Interviewer: The target is the small subunit of nitrite reductase (NADH) from Actinomycetota: MTAQVQARWTAVCRYDDLIPERGVAALVDGAAVAVFRTHDGQLYALSNLDPFSSASVLSRGIVGDRGGRPTVASPIYKQVFDLTTGICLDDPTVSVPTYPVRLVDGAVEVCSP

The starting design is a 94-residue minibinder: SKILHNFMKNLMKKLNPEQRKIAKKYLVILYHVEEELIIRAEKKGFTPIEVDKMSDKLRDFFRKLMREFVKTGNALSDEEIKFLLKEMVEFLLQ

Structure prediction before any mutation:
């Protein structure tokens, strides 16, 4: 029989409470997740863990753009991560996990891994 | 956010090389204390938006400490700056 694990969506906050070009930190099933709203209203979710510093601080990073790619620069050592893929643009052998994110009835929801 | 980034760029212009090394150490200390604040606030059940606002307040306090450093030239030890930032964390988590 098919006992399928259901995707679990966690409500993080209201969309209208997010400030464009900023991130917030949320717990999603025990994982620290950084959720970003960019200037064009798009949503992205990455692990909050900065692999270079071992600190969960990516939500406090600087949102930017590199050649049309939305990015976040870690606040500690300034490595730049592509918000879409999680890949570090300064060292492509390093990446952070990304998470599905959606907007449902004004709520920002993040899918646990 | 760009507020702290731009503040530190301008602050560094006012400092000599030795003071810049000190300010860079202070900034690293801030980021680690900020991580502590975020983790503890989440565990206490604060919402992501509340945690973001708390983190902004910690950064406001840090910028006040940096303005005093520039004004007086008196460098706090790493332990003293860490203590003051952690005291602010305790205040925010009340």

Where do they meet?

Designer: On a patch of target strands and loops. Binder helix 1 rests against target I62, and helix 2 runs past target P75, I76, A55 to V57, and L27. Helix 3 covers target V12, C13, D17, R22, V24 and A26, and helices 2 and 3 both reach target R60. All structures and binding effects here are computed predictions, not laboratory measurements.

Interviewer: Each step edits the working design, the best so far. What does D56->Y do in helix 3?

Designer: It is predicted to destabilize the complex. Binder D56 forms salt bridges with target R22 and R60. The tyrosine variant cannot be placed reliably, so its contacts are unknown, but removing a negative charge beside these arginines is a likely cost.

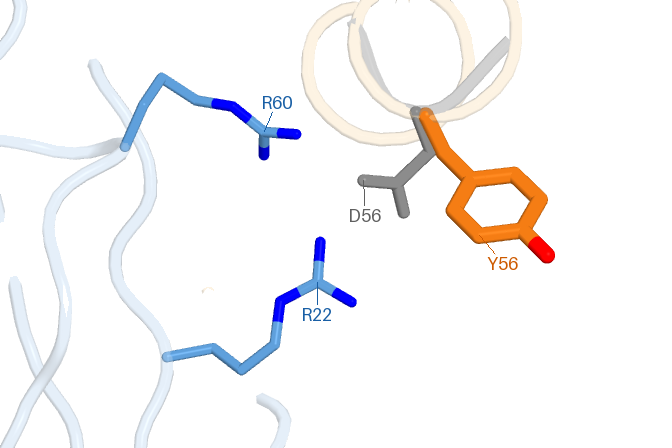
D56->Y laid onto the earlier design's pose, with the old side chain gray, the new one orange, and target R22 and R60 blue. The close-ups each come from a single predicted structure, whose polar contacts are dashed; only those that persist from model to model count as bonds in the text.

Interviewer: And I49->Y, earlier in that helix?

Designer: Predicted affinity decreases sharply. Binder I49 fits against target C13 and D17. A tyrosine ring may be too bulky there, though this variant also lacks a trustworthy pose to check that against. Isoleucine stays.

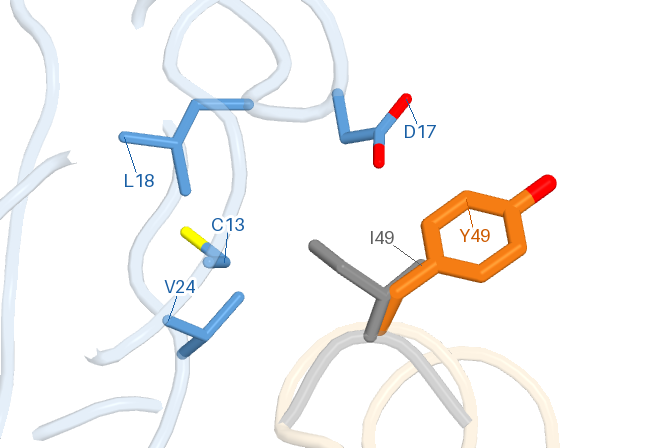
I49->Y superimposed on the earlier design's pose, with target C13, D17, L18 and V24.

Interviewer: What about E42->L in helix 2?

Designer: That is predicted to stabilize the complex greatly. The glutamate touches target L27, while leucine also lies against A25 and A26 on the same strand. These residues are nonpolar, so they probably favor a hydrocarbon side chain over a charge that is costly to remove from water. L42 enters the working design.

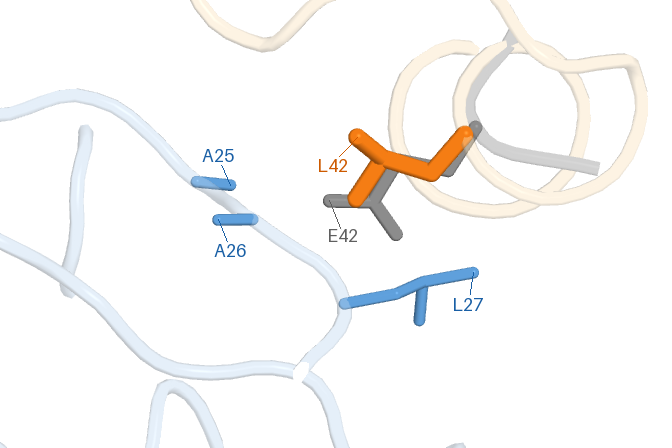
E42->L beside target A25, A26 and L27.

Interviewer: How does Y31->W fare, also in helix 2?

Designer: It gives a poorer predicted binder, so Y31 remains. Either ring rests on target P75 and I76. The larger one finds no new partner, and the contacts alone don't explain the decline.

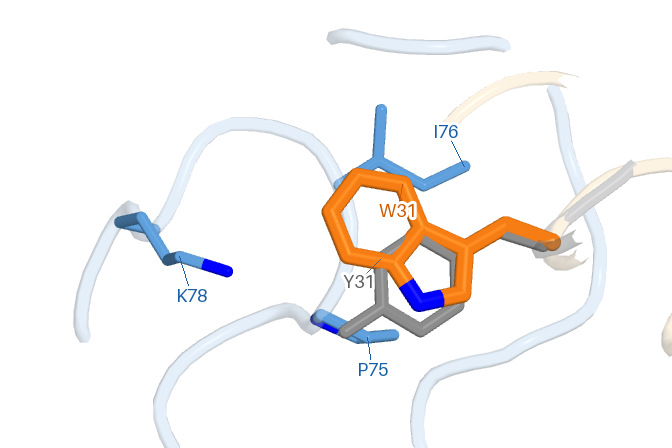
Y31->W with target P75, I76 and K78.

Interviewer: Back in helix 3, what happens with D56->S?

Designer: It is predicted to be strongly deleterious. Serine hydrogen-bonds to target R60, but the aspartate's salt bridges to R22 and R60 are gone. Since a small neutral residue and a large one both fall short here, the charge itself seems to matter. D56 is retained.

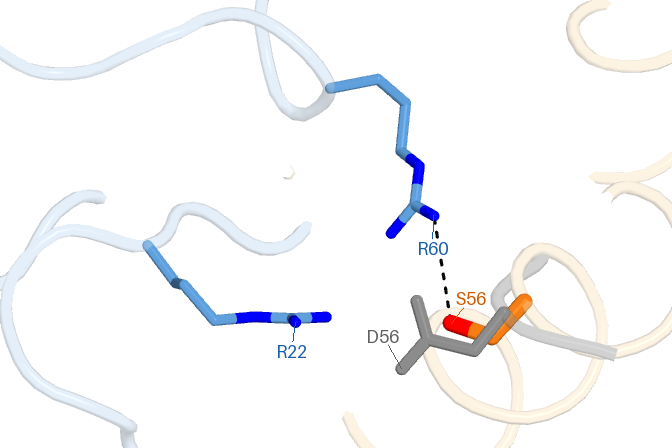
D56->S next to target R22 and R60.

Interviewer: What does L42->M do?

Designer: Predicted affinity decreases. Methionine covers target A25, A26 and L27 just as leucine does, and binder S1 even gains a hydrogen bond to the backbone of target G61. The contacts offer no clear cause, although methionine's more flexible chain may cost more to hold still. The working design keeps leucine.

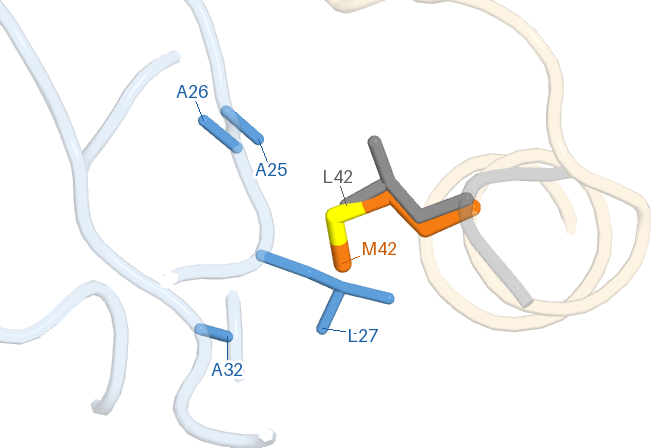
L42->M with target A25, A26, L27 and A32.

Interviewer: And E35->S, in helix 2?

Designer: This edit is predicted to be beneficial and is carried forward. Like the glutamate, serine sits against target A55 and S56 and hydrogen-bonds to the backbone of S56. With the contacts unchanged, the reason is uncertain. Serine may supply the same bond without confining a long, charged side chain against the loop.

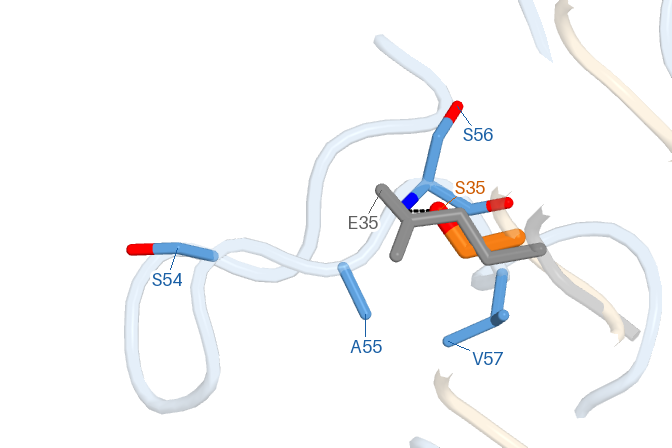
E35->S beside target S54, A55, S56 and V57.

Interviewer: From there, what about S35->Y?

Designer: The variant is a far poorer predicted binder. Tyrosine still touches target A55 and S56, but the backbone hydrogen bond disappears, and binder S1 loses contact with target R22. Glutamate and serine both make that bond, so its loss, perhaps together with the ring's bulk, is a plausible cause. S35 stays.

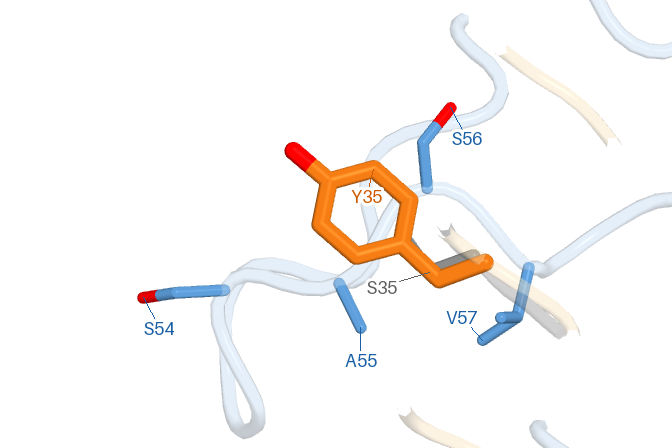
S35->Y along the target stretch from S54 to V57.

Interviewer: One turn along the helix, how does I39->E do?

Designer: It is predicted to be neutral. Isoleucine leans on target S56, and glutamate keeps that contact while adding a hydrogen bond to it. Binder L42 also reaches target A32. The cost of partly burying a charge may cancel these gains, and I39 is kept.

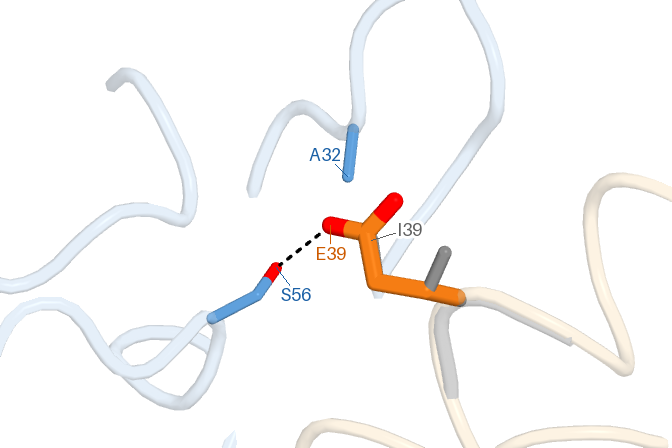
I39->E with target A32 and S56.

Interviewer: What comes of H32->F, in the same helix?

Designer: Predicted affinity is essentially unchanged. The histidine only grazes target S53, A55 and I76, whereas phenylalanine settles against A55 and I76. That closer nonpolar contact apparently adds too little to matter, so the edit is not adopted.

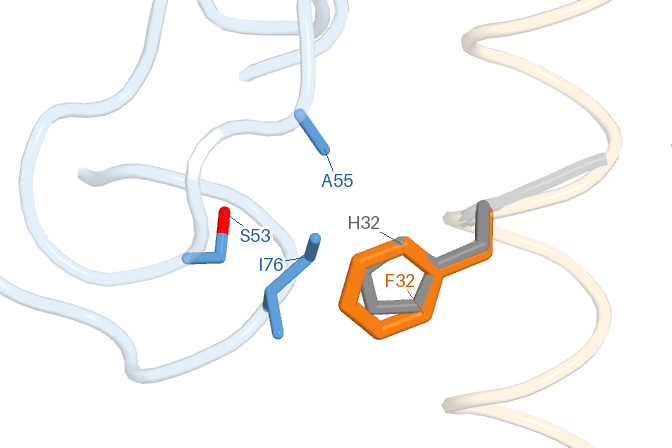
H32->F near target S53, A55 and I76.

Interviewer: And H32->Y?

Designer: That too is predicted to be neutral. Where histidine makes only glancing contact, tyrosine lies against target A55 and I76 and hydrogen-bonds to the backbone of S53. The position seems to accept different rings with little preference, which shows that an added contact need not mean a gain. H32 remains.

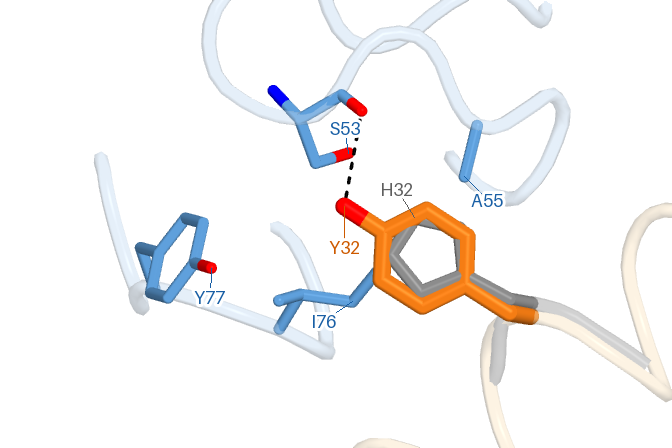
H32->Y with target S53, A55, I76 and Y77.

Interviewer: What does R59->E do in helix 3?

Designer: Predicted affinity increases. Binder R59 presses against target R60, bringing positive charges together, and glutamate replaces that likely repulsion with a salt bridge.

Other contacts shift as well. Binder S1 gains a backbone-to-backbone hydrogen bond with target R60, binder H5 meets target K78, and binder V28 meets target Y77. Meanwhile binder S1, E34 and P48 lose packing against target R22, R60 and A25, respectively. The charge reversal is the simplest explanation, though these shifts may contribute. E59 joins the working design.

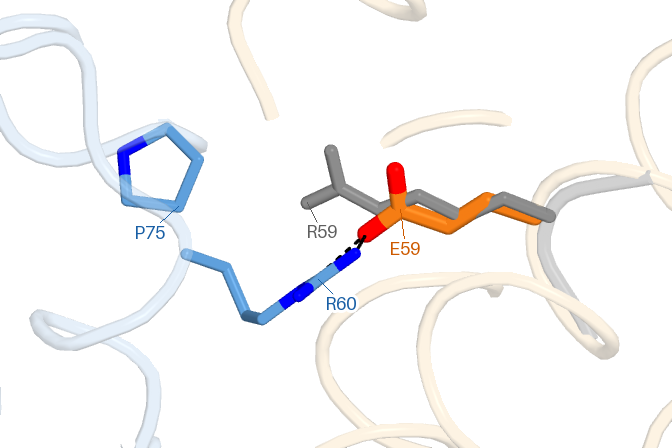
R59->E with target R60 and P75.

Interviewer: How about V28->T in helix 2?

Designer: It is about as good a predicted binder as the working design. Valine touches the ring of target Y77, while threonine, similar in shape but more polar, only brushes I76 and Y77. That suggests the valine's contact contributes little. With nothing gained, V28 stays.

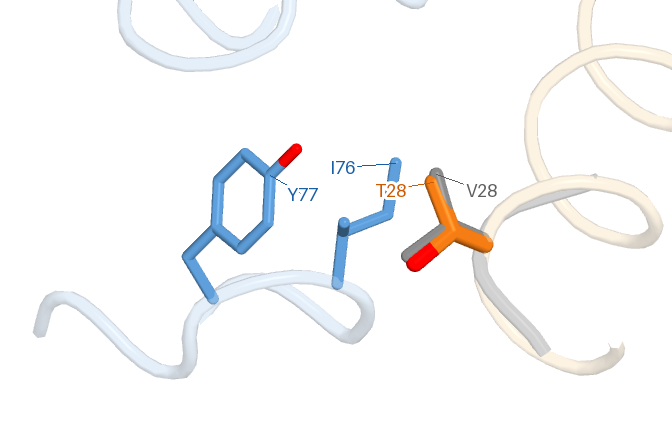
V28->T beside target I76 and Y77.

Interviewer: What happens with L42->W?

Designer: It is predicted to destabilize the complex. Tryptophan keeps leucine's contacts with target A25, A26 and L27, adds A32, and hydrogen-bonds to the backbone of A25. However, binder V28 comes away from target Y77, and binder I38 from target R60. The large ring may make room for itself at the expense of the rest of helix 2, so leucine is retained.

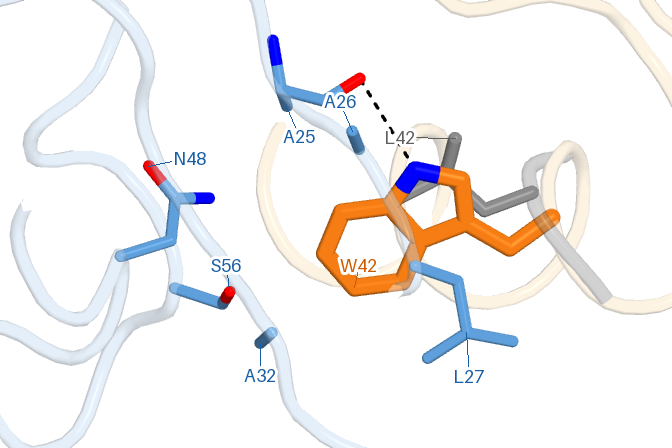
L42->W among target A25, A26, L27, A32, N48 and S56.

Interviewer: Over in helix 1, what about K2->N?

Designer: Predicted affinity holds about level. Lysine and asparagine each just skim target I62, and binder H5 loses its contact with target K78 at no evident cost. Binder position 2 looks peripheral, and the working design keeps K2.

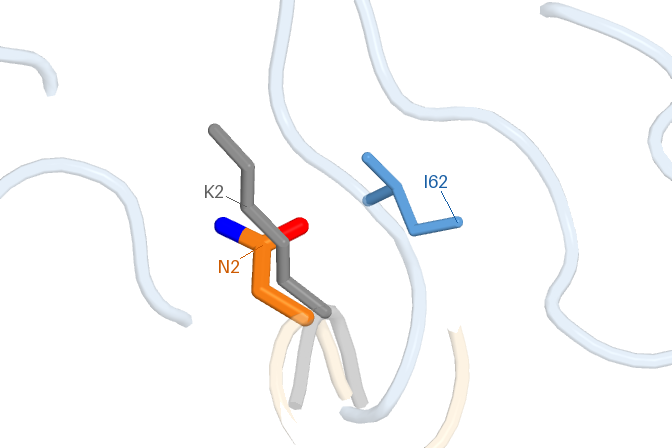
K2->N near target I62.

Interviewer: And I38->E, in helix 2?

Designer: That edit is predicted to be deleterious. Both side chains lie against target R60, and glutamate adds a hydrogen bond to target S59. Binder E34 regains packing against R60, but binder H5, V28 and Y31 lose their contacts with target K78, Y77 and V57, respectively. The new glutamate forms no salt bridge, so it may bury an unpaired charge where isoleucine offers a nonpolar surface. I38 stays.

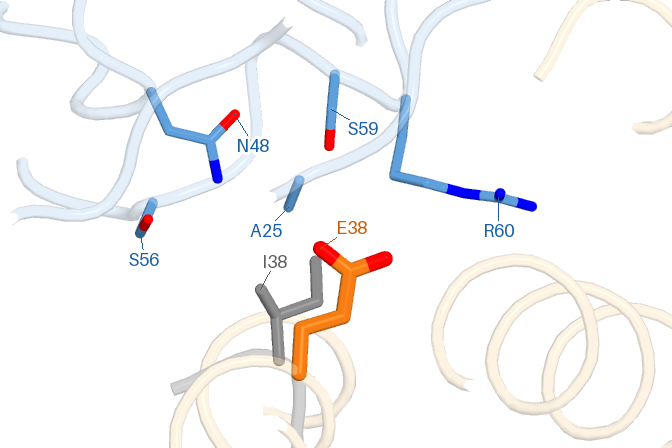
I38->E with target A25, N48, S56, S59 and R60.

Interviewer: Which design ranks best overall?

Designer: The one carrying E35->S/E42->L/R59->E. It is a far better predicted binder than the start, and its interface is modelled with confidence. Its sequence is: SKILHNFMKNLMKKLNPEQRKIAKKYLVILYHVESELIIRALKKGFTPIEVDKMSDKLEDFFRKLMREFVKTGNALSDEEIKFLLKEMVEFLLQ

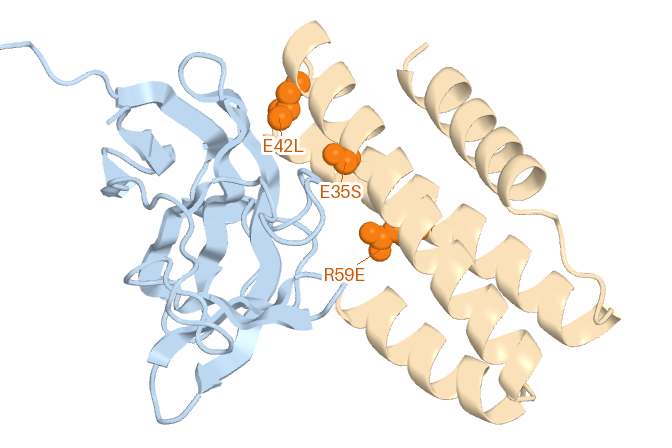
The whole final complex, with the target pale blue, the binder pale orange, and the side chains from E35->S/E42->L/R59->E as orange spheres.

Interviewer: So what does this target want from a binder?

Designer: The predictions favor an acidic face on helix 3, opposite target R22 and R60. Binder D52 and D56 pair with both arginines, while E59, along with E34 from helix 2, pairs with R60. The edits support a negative charge at binder positions 56 and 59, whereas the roles of D52 and E34 rest on the modelled structure alone. Placement matters, because binder position 38 also touches target R60 yet does better with isoleucine than glutamate.

They also favor leucine at binder position 42, against the nonpolar target strand from A25 to L27, and a small hydrogen-bonding residue at binder position 35, facing the backbone of target S56. Binder I49 and Y31 are worth keeping, while positions 2, 28, 32 and 39 tolerate the substitutions tried.

On the binder, the predictions argue against a neutral residue at 56, a positive charge at 59, glutamate at 38 or 42, and methionine at 42. They also disfavor extra bulk in the form of tyrosine at 35 or 49 and tryptophan at 31 or 42.